Changing a nanobody against a Chromobacterium DUF2190 family protein

The target was a DUF2190 family protein from Chromobacterium: MRNKIYNGDTLTLPAPYDVLSGDPVLIGNLFLVASVGAKKGEPFSGEAEGAFNLPKDPALVVAVGDLIYLDPATRVCVAKAAGKHLIGAAIAPTGNGAGTVAVRLNATTTMVAA

The starting nanobody, numbered sequentially along its chain, was: AVQLQASGGGFVQPGGSLRLSCAASGFTFRLYIMGWFRQAPGKEREFVSYIYRIPNATYYEDSVKGRFTISRDNSKNTVYLQMNSLRAEDTATYYCAAIDVGGRYIPAKKYWGQGTQVTVSS

Structure prediction before any mutation:
Amino acid sequence: MRNKIYNGDTLTLPAPYDVLSGDPVLIGNLFLVASVGAKKGEPFSGEAEGAFNLPKDPALVVAVGDLIYLDPATRVCVAKAAGKHLIGAAIAPTGNGAGTVAVRLNATTTMVAA
Amino acid sequence: AVQLQASGGGFVQPGGSLRLSCAASGFTFRLYIMGWFRQAPGKEREFVSYIYRIPNATYYEDSVKGRFTISRDNSKNTVYLQMNSLRAEDTATYYCAAIDVGGRYIPAKKYWGQGTQVTVSS
Repeated sequence: MRNKIYNGDTLTLPAPYDVLSGDPVLIGNLFLVASVGAKKGEPFSGEAEGAFNLPKDPALVVAVGDLIYLDPATRVCVAKAAGKHLIGAAIAPTGNGAGTVAVRLNATTTMVAA
Repeated sequence: AVQLQASGGGFVQPGGSLRLSCAASGFTFRLYIMGWFRQAPGKEREFVSYIYRIPNATYYEDSVKGRFTISRDNSKNTVYLQMNSLRAEDTATYYCAAIDVGGRYIPAKKYWGQGTQVTVSS
């Protein structure tokens, strides 16, 4: 297949801000979890697929399979709301007061909620 | 080893203020979600506030919104809780918490500090 660049499960892109390993990274409608950190403007490696523990709004209560959105301003997982980016689904229940949620990434571009 | 040392508790009259501090060591502070929890006698430990690492988003339990302010100083590896307009119901042992979100093969983990007592009474 002569038009394939690579598999697309891991991307190397200029960091949009200072990035640390494990950080949620949003570039337009690409959502990545950084595997290697970088200073702003330098290349970082990010994973576009897989399951990750990500920071969440403590008020968010989820069951397995619930859709998980990211707030682009805080980079924290939140419930569906206008302007938030769908990034995947929860793979474990997480209750009120918890600071993290386990998310399987949808491995596509994000979709911004209406 | 992760170490969290909370301080700044004490006795205060209703309407008063206290500022709690939690000094952290044994981990890369700026990578962690930091927070405060509290436990009154005979009650479960409850969430009070979180501060996230980048861009430092903050979250509060409903009963403390507008009265408590969480902040962090990454250069001093310290998280703070400014408690204003204190009420008798705020009486509790306050615990500093650090949350490692984990990684690809490492589950999320919460670490606790020693508590500091806050007593609000007339």

Every structure and outcome here reflects a computed view of the interface, and none was measured in a lab.

The first candidate carried I54S in the binder's CDR2, and its predicted outcome was a more stable complex. Isoleucine had only grazed target T74 and R75, and serine just brushed R75. The gains came next door: binder R53 settled against target L20 and hydrogen-bonded to the backbone of target S21, while binder P55 met target R75. A small polar residue may have let its neighbors sit better. This candidate became the template, the design on which further swaps were made.

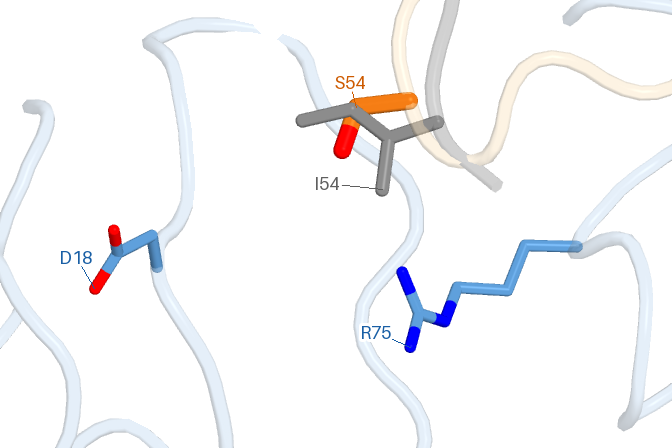
I54S beside target D18 and R75, with the old side chain gray, the new one orange and target residues blue. Throughout, dashed lines are the polar contacts of just the one model drawn; the text goes by what most predictions agree on, which may be fewer bonds.

Where Y59R was made in CDR2, the binder's predicted affinity climbed. Tyrosine had rested on target D57, P58 and V76. Arginine kept the contact with target P58, formed salt bridges with target D57 and D71, and hydrogen-bonded to target T74. A positive charge complements this acidic patch, though the gain could also have come from removing the bulky ring. R59 joined the template.

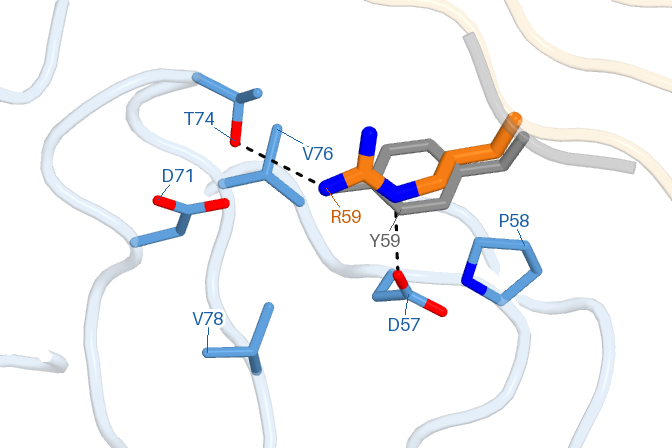
Y59R among target D57, P58, D71 and T74.

R53A and R59M in CDR2, with V101T in CDR3, appeared to impair modelled binding severely. Alanine lost all of binder R53's contacts, including a salt bridge to target D23. Methionine lay against target D57 and P58 but could not pair with a charge. Binder T101 touched target N53 and made a backbone hydrogen bond to it, whereas valine had leaned on target T100. The lost polar contacts plausibly mattered, but no swap was isolated, and none was kept.

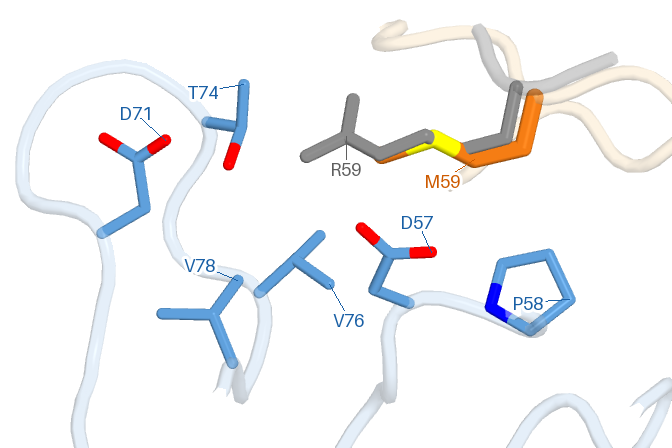
R59M near target D57, P58 and D71.

With R59T introduced, the computed affinity held about steady. Threonine retained only the packing on target P58, giving up the salt bridges and the hydrogen bond, and binder A108 left target N53. This suggested that the earlier gain owed more to removing tyrosine than to adding charge. The template kept R59.

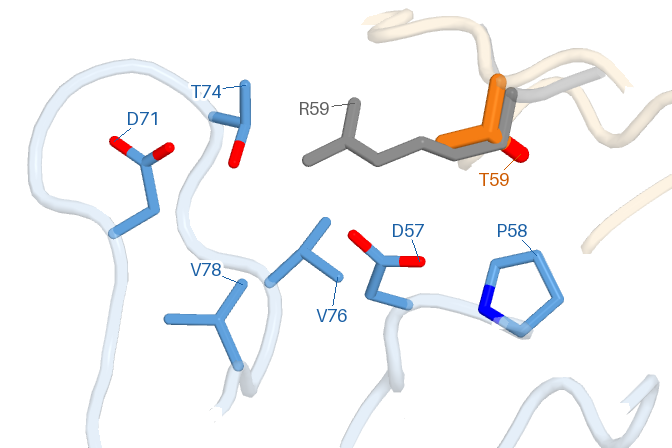
R59T near target D57, P58, D71 and T74.

Predicted binding after R104Y in CDR3 was about the same. Arginine had formed a salt bridge with target E47, while tyrosine found no lasting partner. That bridge apparently contributed little, as is common for charge pairs open to water. The template was unchanged.

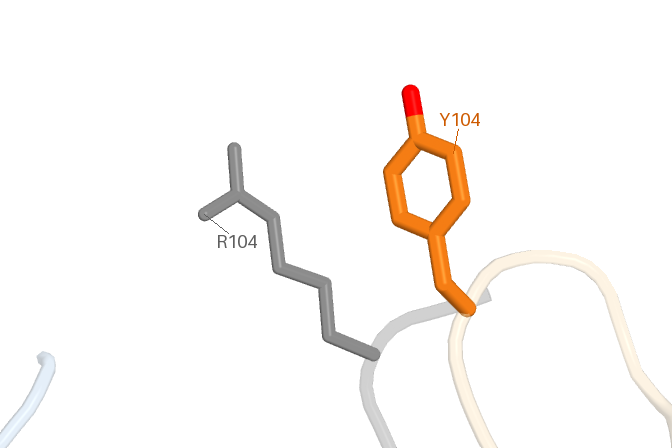
R104Y, with the old binder laid onto the new pose and no target residue near enough to draw.

The computed outcome of I33Y in CDR1, with V101S and P107W in CDR3, was a greatly destabilized complex. Binder I33 had packed against target P55, binder V101 against target T100, and binder P107 had skimmed target N53. The candidate could not be placed reliably on the target, so its new contacts were unknown. Crowding by the larger rings was one possibility, and all three swaps were dropped.

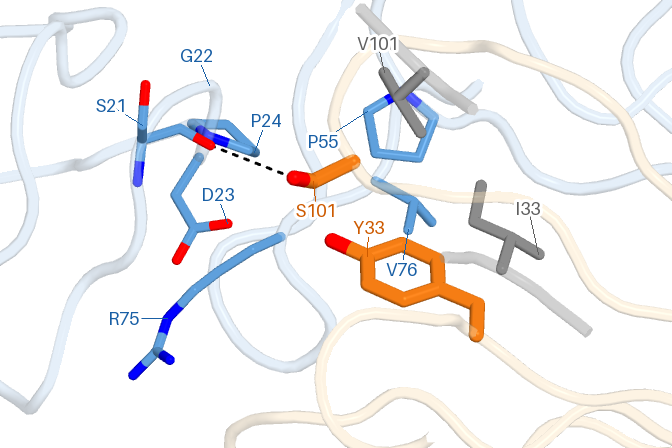
I33Y and V101S, with target G22, D23, P55 and V76.

Where R53E was made, predicted affinity fell sharply. Arginine had packed against target L20, donated a hydrogen bond to the backbone of target S21 and paired with target D23. Glutamate yielded no trustworthy arrangement of the complex. It would put a negative charge beside that aspartate, so attraction probably became repulsion. R53 stayed.

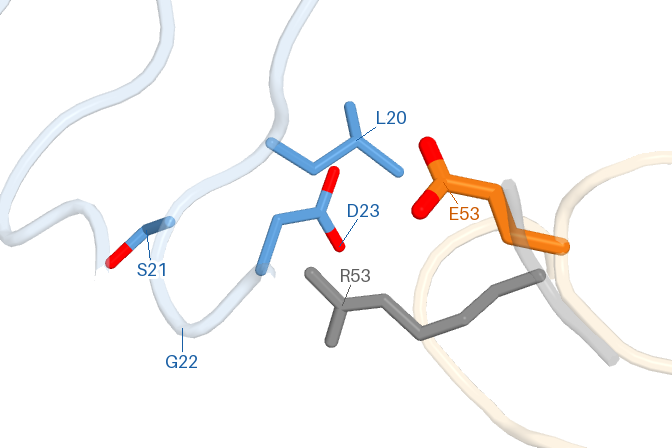
R53E laid onto the earlier pose, beside target L20, S21 and D23.

Y52E in CDR2 appeared to do great harm to modelled binding. The tyrosine had lain against target P55 and V76 and hydrogen-bonded to the backbone of target K56. With glutamate, the binder's position became uncertain. A short, charged side chain was presumably a poor cover for these nonpolar residues, and the swap was discarded.

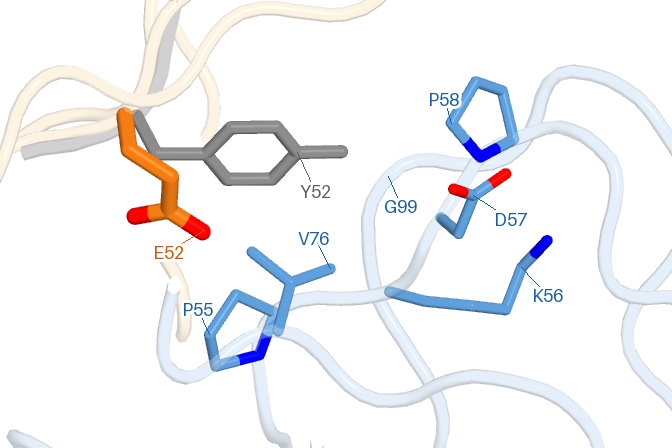
Y52E laid onto the earlier pose, near target P55, K56 and V76.

With Y50K introduced in CDR2, alongside I99D and V101Y in CDR3, expected affinity dropped steeply. Binder Y50 had packed against target P58, A98 and G99 and hydrogen-bonded to the backbone of target G97 and G99. Binder I99 had lightly touched target G99 and T100, and binder V101 had rested on the latter. No dependable pose emerged. Losing so well-connected a tyrosine was a likely cause, though the other swaps could have contributed. None was retained.

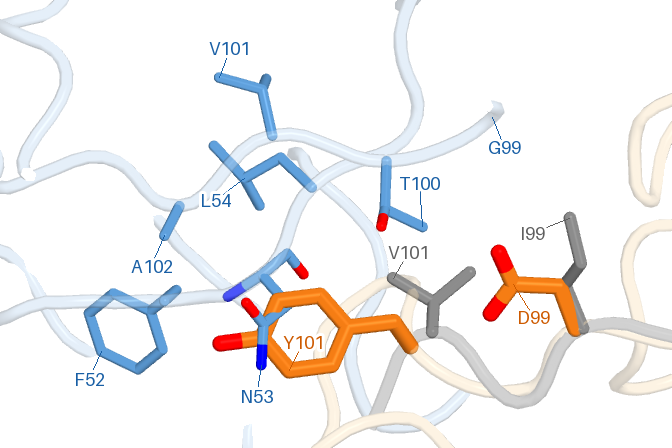
V101Y and I99D laid onto the earlier pose, near target N53, G99 and T100.

Predicted binding after Y52R, combined with G103Q and A108R in CDR3, was far weaker. The swaps removed the ring covering target P55 and V76, enlarged a glycine that had no stable contact, and put a long charged chain where binder A108 had met target N53 and T100. The new interface could not be resolved. Losing Y52 may have sufficed, as Y52E suggested, and the template stood.

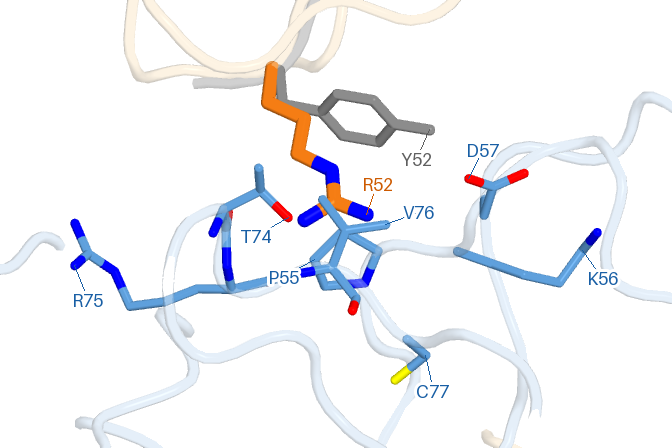
Y52R laid onto the earlier pose, near target P55, K56 and V76.

The predicted outcome of Y52K alone was a much less stable complex. Again no reliable pose replaced the one in which tyrosine met target P55, K56 and V76. Since both charges had fared badly here, the site seemed to depend on tyrosine's shape and hydrogen bond. Y52 remained.

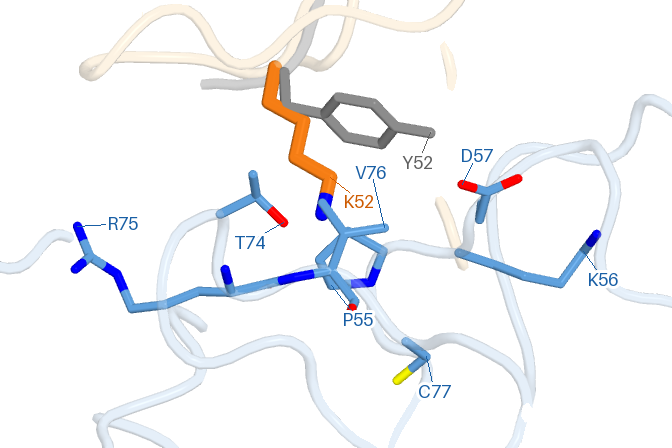
Y52K laid onto the earlier pose, near target P55, K56 and V76.

Where S54I was made, reversing the first swap, computed affinity declined. Serine had sat lightly beside target D18, L20, D23 and R75. Isoleucine packed against target R75, and binder R59 added packing on target D57. However, binder R53 lost its hold on target L20 and S21, and binder P55 left target T74. Position 54 again seemed to act through its neighbors, and serine was kept.

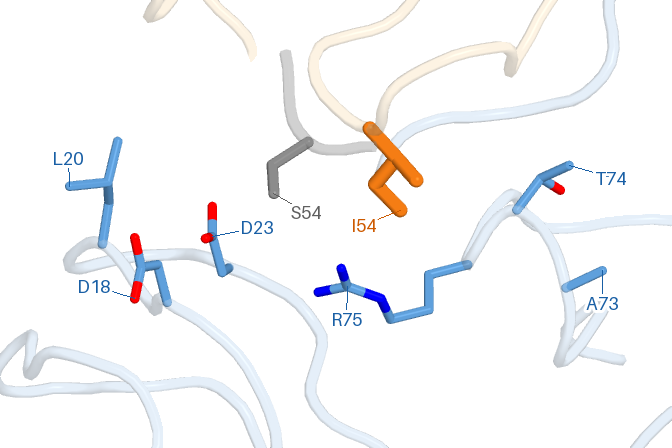
S54I among target D18, L20, D23 and R75.

P55Q and A57P in CDR2, with P107E in CDR3, appeared to improve modelled binding. Binder P55 had packed against target T74 and R75, whereas glutamine hydrogen-bonded to target R75 and the backbone of target D18. Position 57 still rested on target T74, and position 107 still only grazed target N53. Elsewhere, binder R59 reached target V76, and the backbone of binder Y105 bonded to target N53 as binder A108 lost that contact. Glutamine's amide offered a plausible explanation, but the credit belonged to the set. All three entered the template.

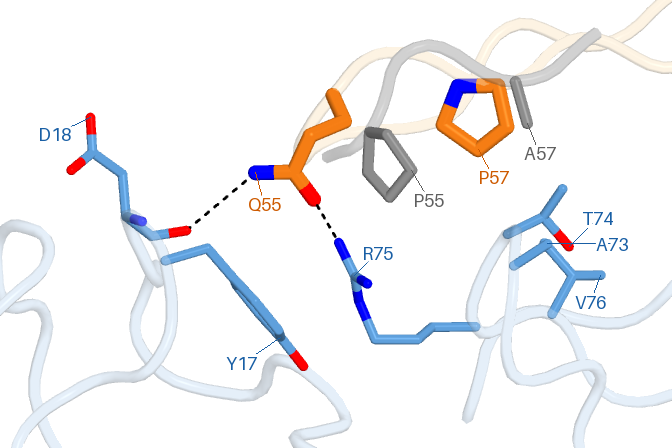
P55Q and A57P near target D18, T74 and R75.

With Y52W introduced, predicted affinity fell a long way. Tryptophan packed against target P55, K56 and V76, but tyrosine's hydrogen bond to the target K56 backbone vanished, and binder R59 came off target V76. An aromatic ring alone was apparently not enough, and its size and hydroxyl probably mattered. The swap was rejected.

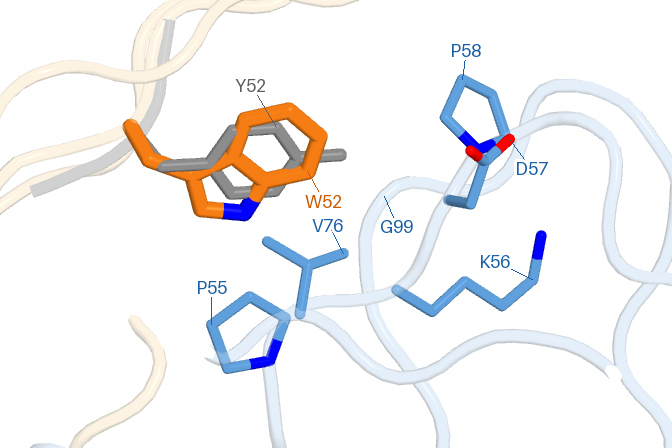
Y52W against target P55, K56 and V76.

Computed binding after R59Y, V101T and the CDR3 swap I106D was much weaker. Tyrosine packed against target D57, P58 and V76 without arginine's polar bonds. Position 101 remained marginal. Aspartate traded isoleucine's faint contacts, including nonpolar target I91, A92 and A102, for a backbone hydrogen bond to target N53. Binder Y52 and Q55 gained bonds to the target backbone at G99 and A73, respectively. The restored ring or a charge near nonpolar residues may have outweighed these additions, and the template stayed as it was.

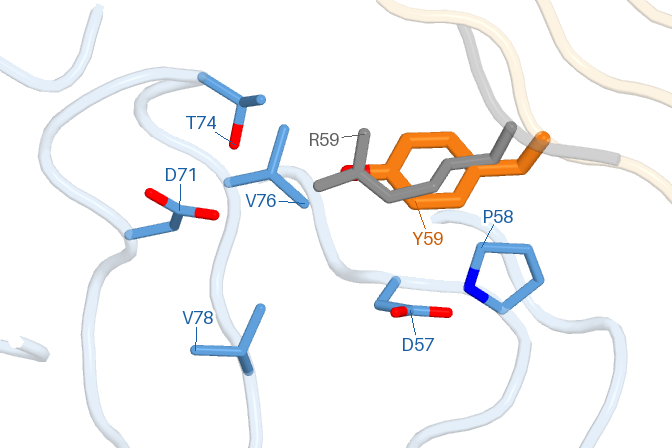
R59Y near target D57, P58 and V76.

The predicted outcome of S54V, P57T and R59Y, all in CDR2, was a destabilized complex. Valine exchanged serine's hydrogen bond to target D23 for packing on target P24 and R75. Threonine stayed on target T74, and tyrosine again offered only packing. Binder Y52 gained a bond to the target G99 backbone and binder A108 regained target N53, but binder R53 left target L20 and binder Q55 lost its bond to target R75. This fitted the earlier preferences at positions 54 and 59 without separating them. The swaps were set aside.

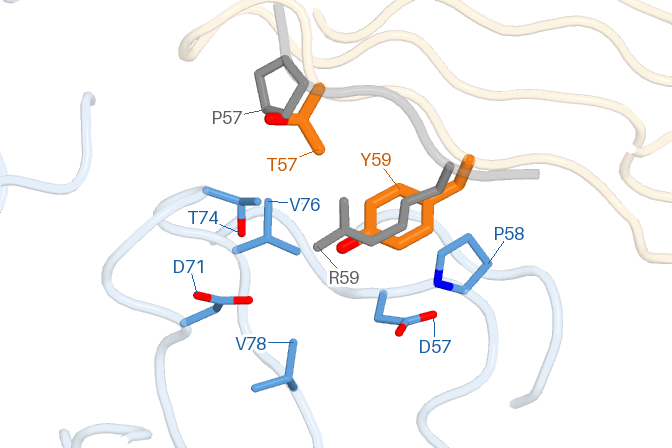
R59Y and P57T near target D57, P58, T74 and V76.

Where K110V was made in CDR3, predicted affinity climbed. Neither lysine nor valine made a lasting contact with the target, and the only addition was binder I99 packing against target G99. The contacts did little to explain the gain, although valine may have steadied the base of the loop. V110 was kept.

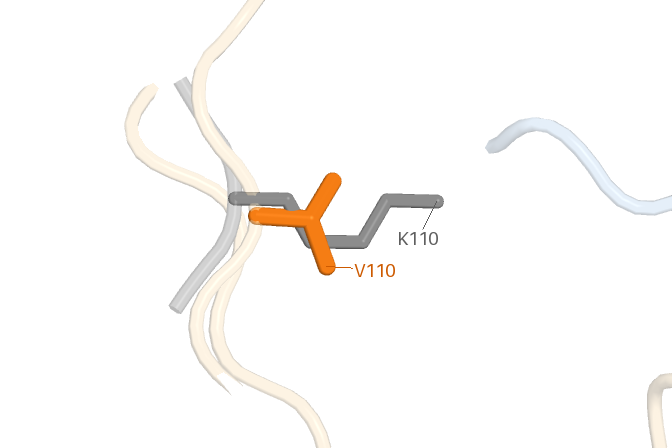
K110V, with no target residue near enough to draw.

That candidate was the best overall. It carried I54S, P55Q, A57P, Y59R, P107E and K110V, had a confidently modelled interface, and was predicted to bind far better than the starting nanobody.

Its sequence was: AVQLQASGGGFVQPGGSLRLSCAASGFTFRLYIMGWFRQAPGKEREFVSYIYRSQNPTRYEDSVKGRFTISRDNSKNTVYLQMNSLRAEDTATYYCAAIDVGGRYIEAKVYWGQGTQVTVSS

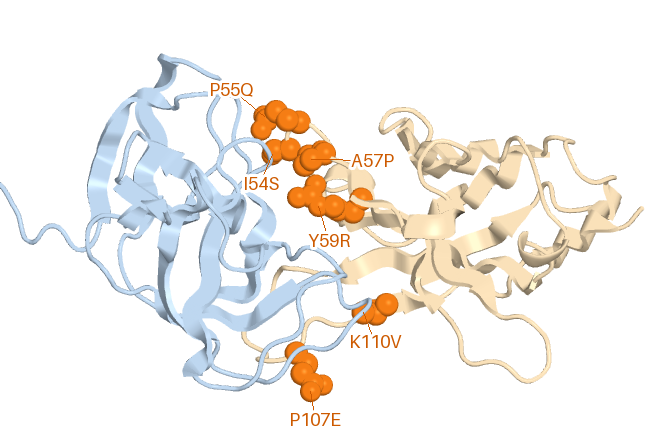
The final complex, with the target pale blue, the binder pale orange and side chains that differ from the start as orange spheres.

Against this target, the predictions favored an interface carried by CDR2. The clearest preferences were tyrosine at binder position 52, covering target P55 and V76 while bonding to the target K56 backbone, and arginine at binder position 53, facing target D23. Binder Y50, lying along the target's G97 to G99 loop, also looked worth preserving, though it was never changed alone. Small, polar serine suited binder position 54, while arginine and threonine served about equally at 59. Binder Q55, P57 and E107 were favored as a group, and V110 seemed to help indirectly.

The predictions argued against a charge or a larger ring at binder position 52, an acid at 53, a branched nonpolar residue at 54 and tyrosine at 59. They favored keeping the neighboring CDR2 contacts intact over simply adding bonds to the target.